User: The target is a nucleotidyltransferase domain-containing protein from a Chloroflexota bacterium.

Target sequence: MPMMFRFAEQRRKLLEEEFLRIAGEMRTLGAIRFWAAGDLAADRVGPDSDLDLVVVHETDAPFRHRSDFFTSHLRPTVGVRFTVYTPRELEEFEETDLFLRHSLRLSTPVEV

Starting nanobody, numbered sequentially rather than by an antibody scheme: EVQLVESGGGLVQAGGSLRLSCVASGISLRNNIMAWYRQPPGNERDWVATIWRGASLYADSVKGRFTVSRDNAKNTLYLQMNSLEPEDTATYYCWDYASKIWGQGTLVTVSS

Predicted complex (target, then binder):
Amino acid sequence: MPMMFRFAEQRRKLLEEEFLRIAGEMRTLGAIRFWAAGDLAADRVGPDSDLDLVVVHETDAPFRHRSDFFTSHLRPTVGVRFTVYTPRELEEFEETDLFLRHSLRLSTPVEV
Amino acid sequence: EVQLVESGGGLVQAGGSLRLSCVASGISLRNNIMAWYRQPPGNERDWVATIWRGASLYADSVKGRFTVSRDNAKNTLYLQMNSLEPEDTATYYCWDYASKIWGQGTLVTVSS
């Protein structure tokens, strides 16, 4: 088995395990829905891939600051990117936001 | 309509093994977070194991004895139970996190 294939497969397992760990905490953090995006959702995990998560969460925080809440409470063991929408934003943008549409095509959302 | 149908339960002596199956229809298990829960007689449902893609998590009480897996071609989730103990006596349910659907359950009775 090629060395690069072993590292990518190891990375995939780490990302999947971290996703499951994070999924177990989402109710406590008040998330409404979440799903994987990015390389993991697209089944294109490489050795340097990070975990991308979309989260629906009720918050008054500005968009660019919303990820800090999740990062600080979850303390991920791999690189994790949280993209956080409110329920209203999800309804308004899911048909026009290419990132949202693509992520929902690749993943089945988890309802918390 | 989403349906989950468990089977494979029965009476087994302590130290024995069983494999439970959960056949899904109306959904694909390929990318869903799936879990096994169990309900001992007179008690609430307890989490047993969760699987997503290539990653799995287990309750401490079953680690090393139970293995969750799935066959995507058969759209079937499995729970391999080894070294069974009387405390494992319960009705076992499969659960789909995306649709929040339970199966009907399959009874496992472990005798001394």
């Amino acid at each position: 088995m090629p060395m690069m294939f072993r590292f990518a497969e190891q990375r995939r397992k780490l990302l999947e395990e971290e996703f499951l760990r994070i999924a177990g905490e989402m109710r406590t953090l008040g998330a409404i829905r979440f799903w994987a995006a990015g390389d993991l959702a697209a089944d294109r995990v490489g050795p340097d891939s990070d975990l991308d998560l979309v989260v629906v969460h009720e918050t008054d925080a500005p968009f660019r600051h919303r990820s800090d809440f999740f990062t600080s409470h979850l303390r991920p063991t791999v690189g994790v990117r949280f993209t956080v929408y409110t329920p209203r934003e999800l309804e308004e943008f899911e048909e026009t936001d290419l990132f949202l549409r693509h992520s929902l095509r690749l993943s089945t959302p988890v309802e918390v | 309509e989403v349906q989950l149908v468990e089977s494979g339960g029965g009476l087994v002596q302590a130290g024995g093994s069983l494999r439970l199956s959960c056949v899904a229809s109306g959904i694909s298990l390929r990318n869903n977070i799936m879990a096994w829960y169990r309900q001992p007689p007179g008690n609430e449902r307890d989490w047993v194991a969760t699987i997503w893609r290539g990653a799995s998590l287990y309750a401490d009480s079953v680690k090393g004895r139970f293995t969750v897996s799935r066959d995507n071609a058969k759209n079937t989730l499995y729970l391999q139970m080894n070294s069974l103990e009387p405390e494992d006596t319960a009705t076992y349910y499969c659960w789909d996190y995306a649709s929040k659907i339970w199966g009907q359950g399959t009874l496992v009775t472990v005798s001394s």

Model: All structures and binding outcomes here are computed predictions, not measurements.

User: The binder's Ala98, in CDR3, grazes the target's Pro109 and Glu111. How does binding shift, if at all, with Ala98→Ser?

Model: Predicted binding doesn't shift, so the starting design stays. Serine only brushes target residues Thr108 to Glu111, and its hydroxyl apparently finds no partner.

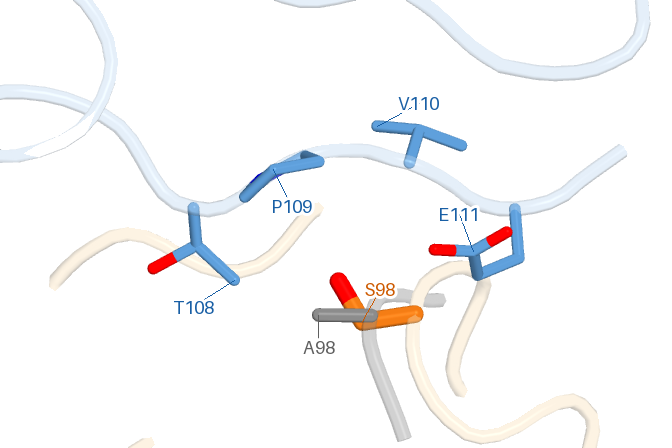
Ala98→Ser beside target Thr108 to Glu111, with the old side chain gray, the new one orange and target residues blue. Here and below, any dashes link polar atoms that lie close in one sampled model; some don't hold up in repeat predictions, and the text doesn't count them.

User: Gly54 in CDR2 hydrogen-bonds through its backbone to target Glu16. Lys100 in CDR3 lies against target Glu111 and bonds to Val112's backbone. What's the outcome of Gly54→Tyr/Lys100→Tyr?

Model: A reduction in predicted binding. The mutant cannot be placed reliably, so its contacts are unknown. Either bulky ring could be hard to accommodate.

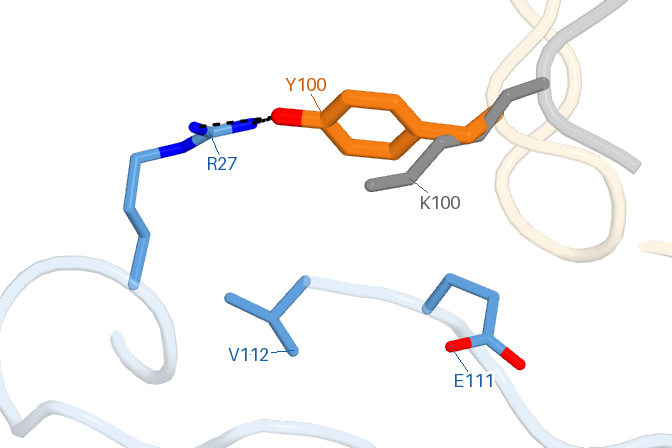
Lys100→Tyr with target Arg27, Glu111 and Val112.

User: Asn32 in CDR1 just reaches target Thr108, and Ala98 grazes target Pro109 and Glu111. What does Asn32→His/Ala98→Ser do to affinity?

Model: It raises predicted affinity, making this the best design so far. His32 rests against target Thr108, Ser98 hydrogen-bonds to target Pro109's backbone, and binder Tyr97 gains a backbone-to-backbone bond with target Glu111. Since serine alone changes little, histidine probably helps, by itself or together with it.

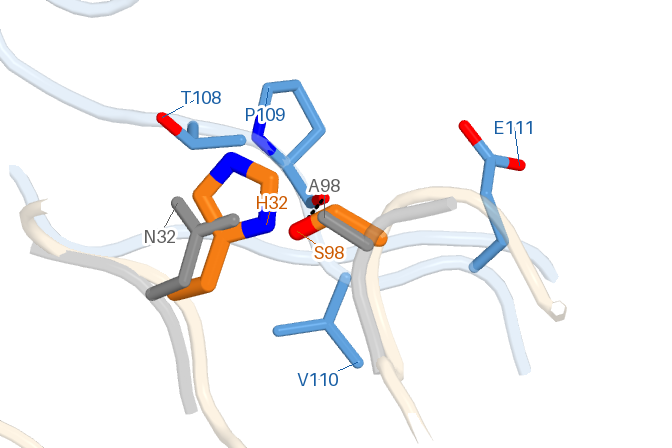
Asn32→His/Ala98→Ser with target Thr108 to Glu111.

User: Arg53 in CDR2 bonds to target Leu40's backbone but sits near the target's like-charged Arg12. Ser98 has its new hydrogen bond. If we make Arg53→Ala/Ser98→Leu, do we lose affinity?

Model: Yes, predicted affinity falls sharply, and no dependable pose emerges. Neither new side chain can hydrogen-bond, which may explain it, though their effects can't be separated.

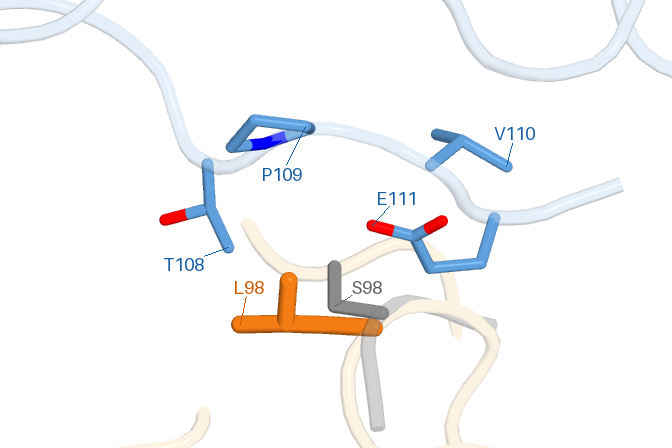
Ser98→Leu, overlaid on the earlier pose, with target Thr108 to Glu111.

User: Ser98 and Lys100 bond to the target backbone at Pro109 and Val112, respectively. How does binding shift with Ser98→Phe/Lys100→Tyr?

Model: It shifts far downward in the prediction, leaving the binding geometry uncertain. Large rings may fit poorly where these polar side chains meet the target's backbone.

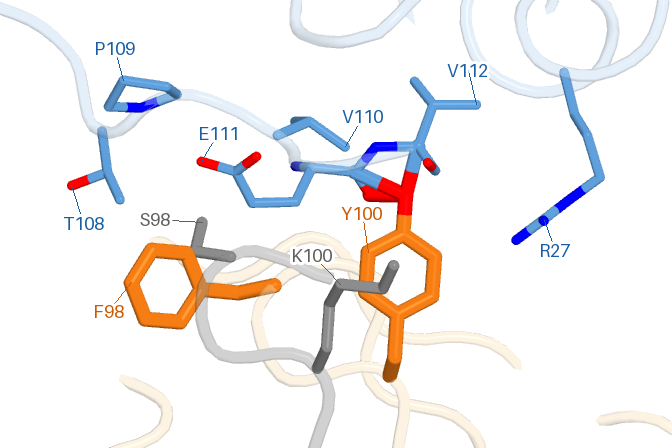
Ser98→Phe/Lys100→Tyr with target Arg27 and Thr108 to Val112.

User: Trp52 in CDR2 nestles among target Glu16, Phe19, Leu20, Ala36 and Leu40, while Ser98 holds target Pro109. What's the outcome of Trp52→Ser/Ser98→Asn?

Model: A large predicted reduction, with no trustworthy pose. Serine probably cannot fill tryptophan's mostly hydrophobic site, although this mutant doesn't isolate that substitution.

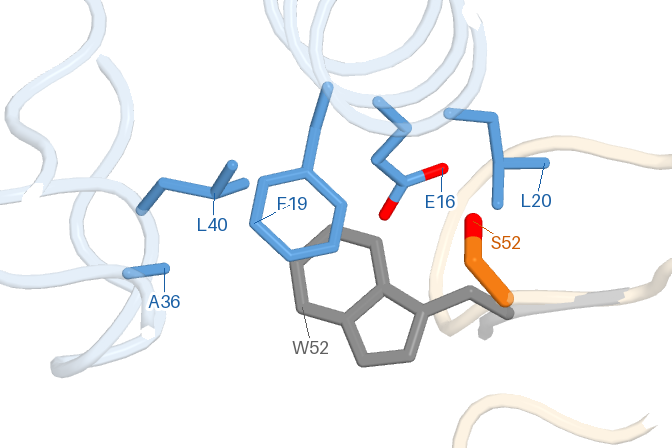
Trp52→Ser, overlaid on the earlier pose, with target Glu16, Phe19, Leu20, Ala36 and Leu40.

User: Arg53 and Ser98 bond to the backbone of target Leu40 and Pro109. What does Arg53→Glu/Ser98→Lys do to affinity?

Model: It greatly reduces computed affinity, and the mutant's placement is unclear. Glutamate might suit target Arg12 yet be repelled by target Glu16 and Asp43. The lysine could also contribute.

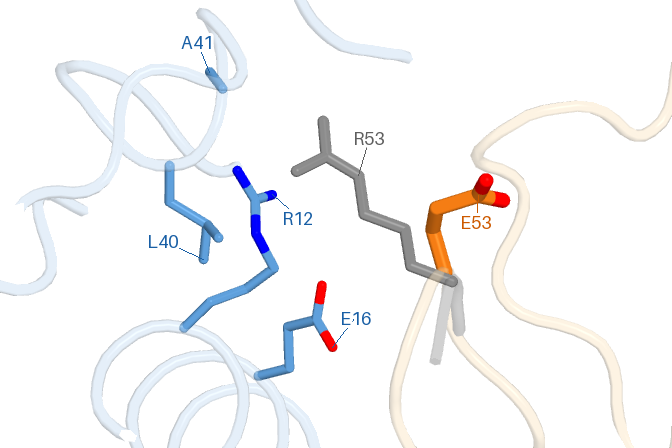
Arg53→Glu, overlaid on the earlier pose, with target Arg12, Glu16, Leu40 and Ala41.

User: Tyr97 in CDR3 leans on target Val110 and pairs backbones with target Glu111. If we make Tyr97→Trp, do we lose affinity?

Model: No, we gain a great deal in the prediction, and this becomes the best design so far. Trp97 contacts target Ala23, Phe34 and Val110 and bonds to Glu111's backbone. The larger ring probably covers more hydrophobic surface, outweighing the lost contacts of binder Ser98 with target Pro109 and binder Ile33 with target Leu20. Binder Arg53 also no longer sits near target Arg12.

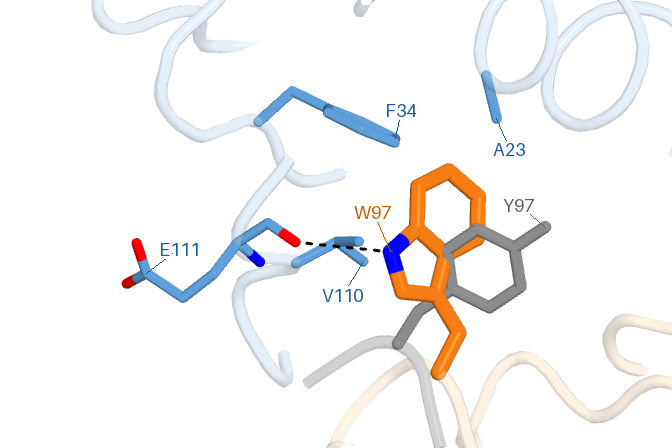
Tyr97→Trp with target Ala23, Phe34, Val110 and Glu111.

User: Arg53 now lies against target Glu16 and bonds to Leu40's backbone, while Ser98 skims target Thr108 to Val110. How does binding shift with Arg53→Lys/Ser98→Asn?

Model: Modelled binding doesn't shift, and neither substitution is kept. Lys53 contacts target Glu16 and Leu40 and forms a salt bridge with Asp43, while Asn98 bonds to target Thr108's backbone. Preserving the positive charge and polar character may make this an even trade.

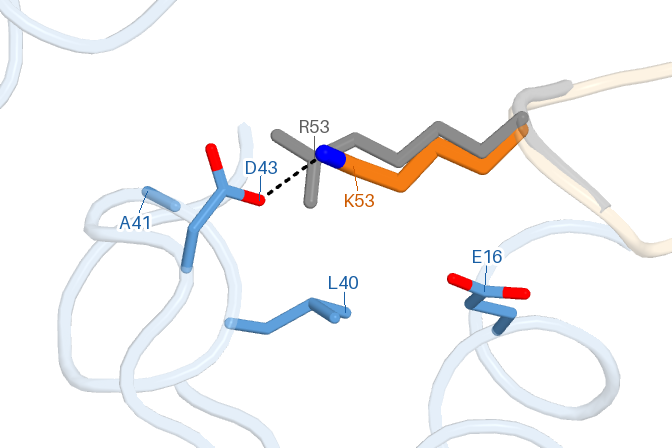
Arg53→Lys with target Glu16, Leu40, Ala41 and Asp43.

User: Asn31 in CDR1 lightly touches target Thr108, as does Ser98. What's the outcome of Asn31→Asp/Ser98→Ala?

Model: A predicted reduction. Asp31 bonds to target Thr108's backbone and Ala98 makes only glancing contact, but binder Trp97 loses target Phe34. That loss may outweigh the new bond, though which substitution causes it is unclear.

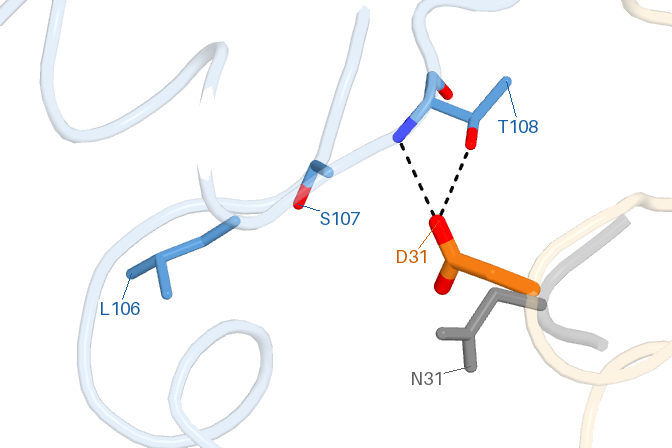
Asn31→Asp with target Leu106, Ser107 and Thr108.

User: Ser98 only skims target Thr108 to Val110. What does Ser98→Leu alone do to affinity?

Model: It reduces expected affinity. Leu98 presses against target Thr108 and Val110, and binder Lys100 gains a bond to target Glu111's backbone. However, binder Ile33, Trp52 and Trp97 lose target Val110, Ala36 and Phe34, respectively. Leucine's particular shape may nudge the binder out of its seat.

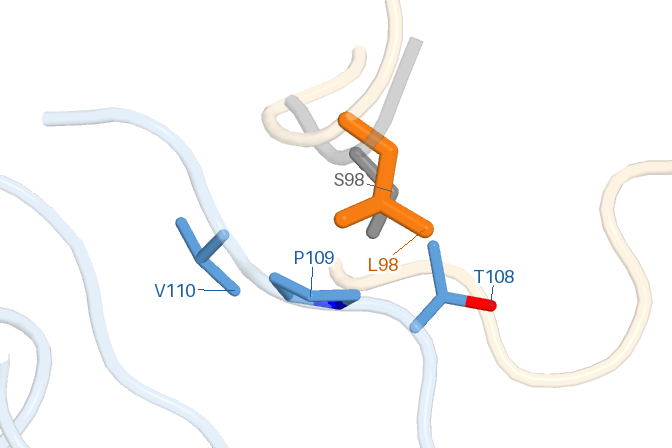
Ser98→Leu with target Thr108, Pro109 and Val110.

User: Ser98 has those same light contacts, and Lys100 rests on target Glu111. If we make Ser98→Met/Lys100→Arg, do we lose affinity?

Model: No, predicted affinity holds, though the mutant isn't carried forward. Met98 lies against target Thr108 and Val110, and Arg100 bonds to target Glu111's backbone while binder Trp97 loses its bond there. Flexible methionine may fit more easily than leucine.

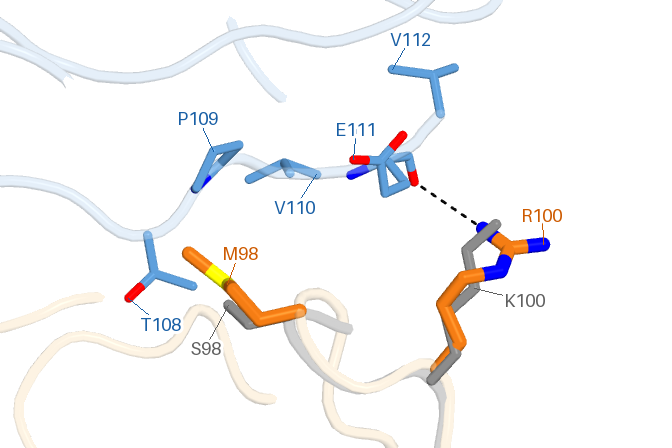
Ser98→Met/Lys100→Arg with target Thr108 to Val112.

User: Ile33 in CDR1 contacts target Phe19, Phe34 and Val110, and Ser56 in CDR2 grazes target Leu20. How does binding shift with Ile33→Thr/Ser56→Gly?

Model: Predicted binding drops steeply, with no reliable arrangement of the complex. Smaller, polar threonine probably suits that hydrophobic patch poorly, and glycine may also loosen CDR2.

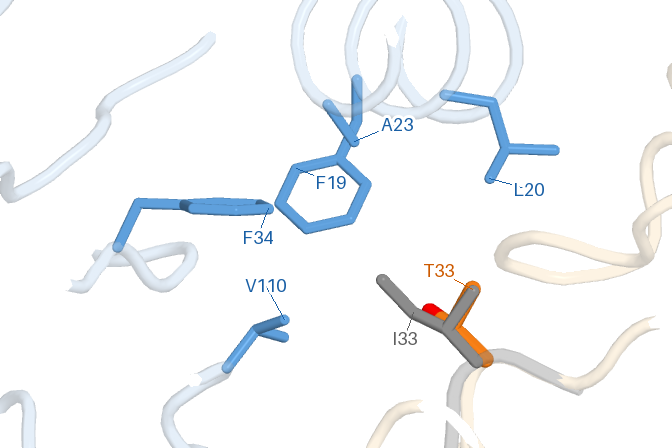
Ile33→Thr, overlaid on the earlier pose, with target Phe19, Leu20, Ala23, Phe34 and Val110.

User: His32 sits against target Thr108, and Lys100 against target Glu111. What's the outcome of His32→Tyr/Lys100→Arg?

Model: A large reduction in computed binding. Tyr32 still meets target Thr108, but Arg100 approaches the target's positive Arg27, and binder Trp97 loses both target Phe34 and its bond to Glu111. Repulsion may contribute, but Arg100 is tolerated alongside Met98, so tyrosine or the combination may be responsible.

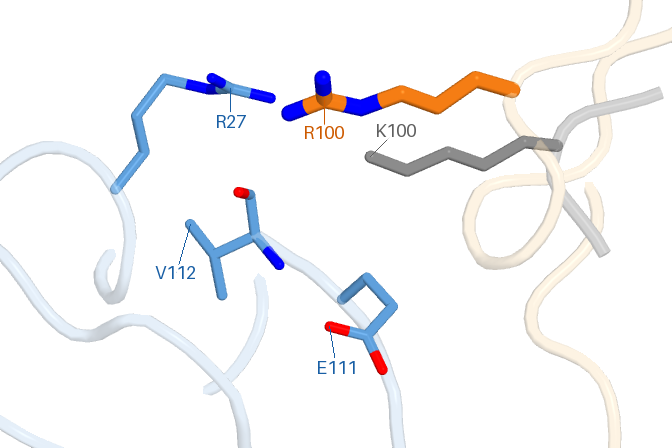
Lys100→Arg with target Arg27, Glu111 and Val112.

User: Ile33 touches target Phe19, Phe34 and Val110, and Leu57 in CDR2 touches target Leu20. What does Ile33→Leu/Leu57→Arg do to affinity?

Model: It raises predicted affinity, giving the best design so far. Leu33 keeps only target Val110, while Arg57 lies along target Leu20 and Arg21. Binder Arg53 gains a salt bridge to target Asp43, and Ser98 regains target Pro109's backbone. Binder Trp97 now bonds backbone to backbone with target Glu111 but loses Ala23 and Phe34, so those contacts seem dispensable. The binder may reseat with better polar contacts, though neither substitution can be credited alone.

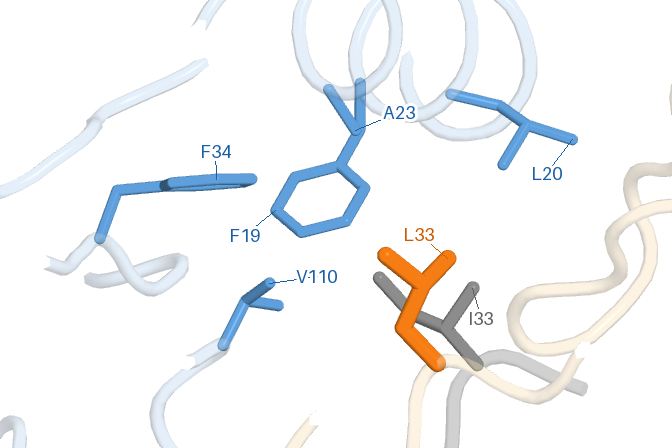
Ile33→Leu with target Phe19, Leu20, Ala23, Phe34 and Val110.

User: Arg53 now engages target Glu16, Leu40 and Asp43. If we make Arg53→Trp, do we lose affinity?

Model: Yes, modelled affinity falls. Trp53 rests against target Arg12 and Glu16, and target Leu20 meets binder Trp52 instead of Thr50. The ring's contacts probably cannot replace the salt bridge and backbone hydrogen bond.

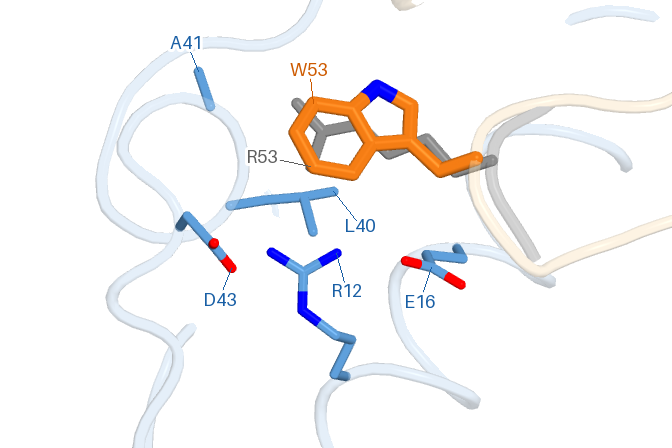
Arg53→Trp with target Arg12, Glu16, Leu40, Ala41 and Asp43.

User: Arg53 has those same partners, and Ser98 bonds to target Pro109. How does binding shift with Arg53→Ala/Ser98→Asn?

Model: It shifts downward in the prediction. Ala53 retains only target Glu16. Asn98 bonds to the backbone of target Thr108 and Pro109 and touches Val110, while binder His32 loses target Thr108. Losing arginine's polar contacts is a plausible cause.

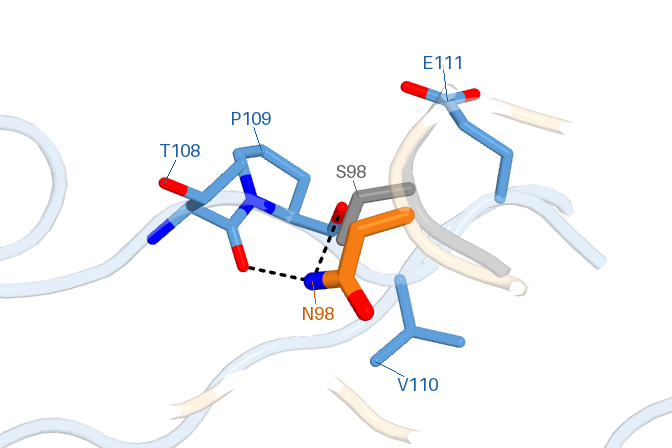
Ser98→Asn with target Thr108 to Glu111.

User: With Ser98 still bonded to target Pro109, what's the outcome of Ser98→Asn alone?

Model: No meaningful predicted shift, so serine stays. Asn98 again bonds to target Thr108 and Pro109, perhaps offset by binder His32 losing its Thr108 contact. This points to Arg53→Ala as the cause of the previous mutant's drop.

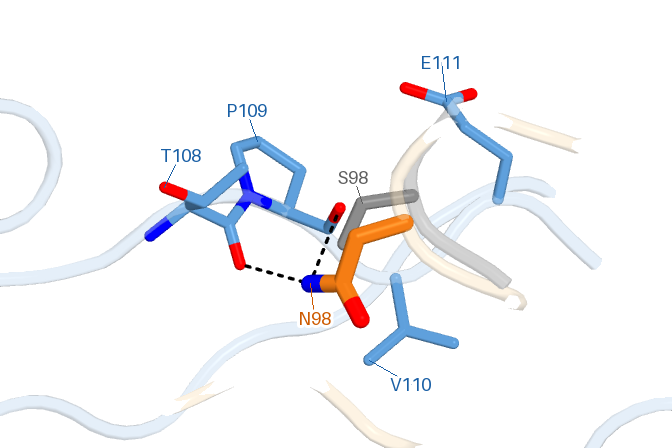
Ser98→Asn beside target Thr108, Pro109, Val110 and Glu111.

User: Which design is best overall?

Model: The one carrying Asn32→His/Ile33→Leu/Leu57→Arg/Tyr97→Trp/Ala98→Ser. It is predicted to bind far better than the start, with a confidently modelled interface.

Final sequence: EVQLVESGGGLVQAGGSLRLSCVASGISLRNHLMAWYRQPPGNERDWVATIWRGASRYADSVKGRFTVSRDNAKNTLYLQMNSLEPEDTATYYCWDWSSKIWGQGTLVTVSS

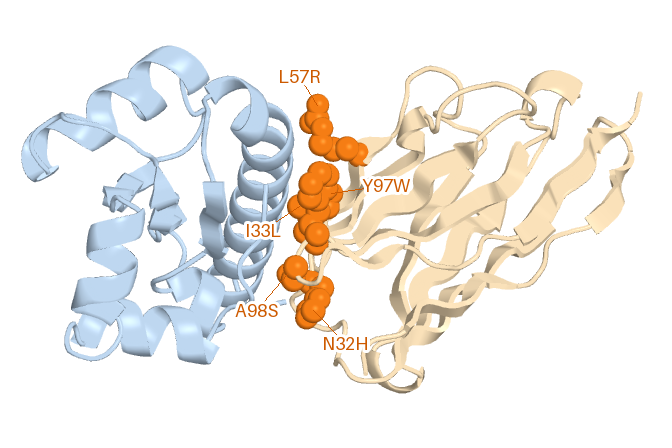
The final complex, with the target pale blue, the binder pale orange and the side chains that differ from the start as orange spheres.

User: What does this target want from a binder?

Model: The predictions favor a hydrophobic center edged by polar contacts. Binder Trp97, against target Val110 and Val112 and paired with Glu111's backbone, gives the clearest single gain. Binder Trp52, against target Phe19, Ala36 and Leu40, and isoleucine or leucine at position 33 also appear important, though that evidence comes from paired substitutions.

Binder position 53 favors a positive side chain that reaches target Asp43. Along the target's Thr108 to Glu111 stretch, the predictions favor binder His32, serine or asparagine at 98, and Lys100. Binder Arg57, introduced with Leu33, fits along target Leu20 and Arg21.

They disfavor alanine or tryptophan at binder position 53 and leucine at 98. Less certainly, they argue against small polar residues at 33 or 52, glutamate at 53, and tyrosine at 32, 54 or 100. A new local contact seems worth little if it unsettles the rest of the interface.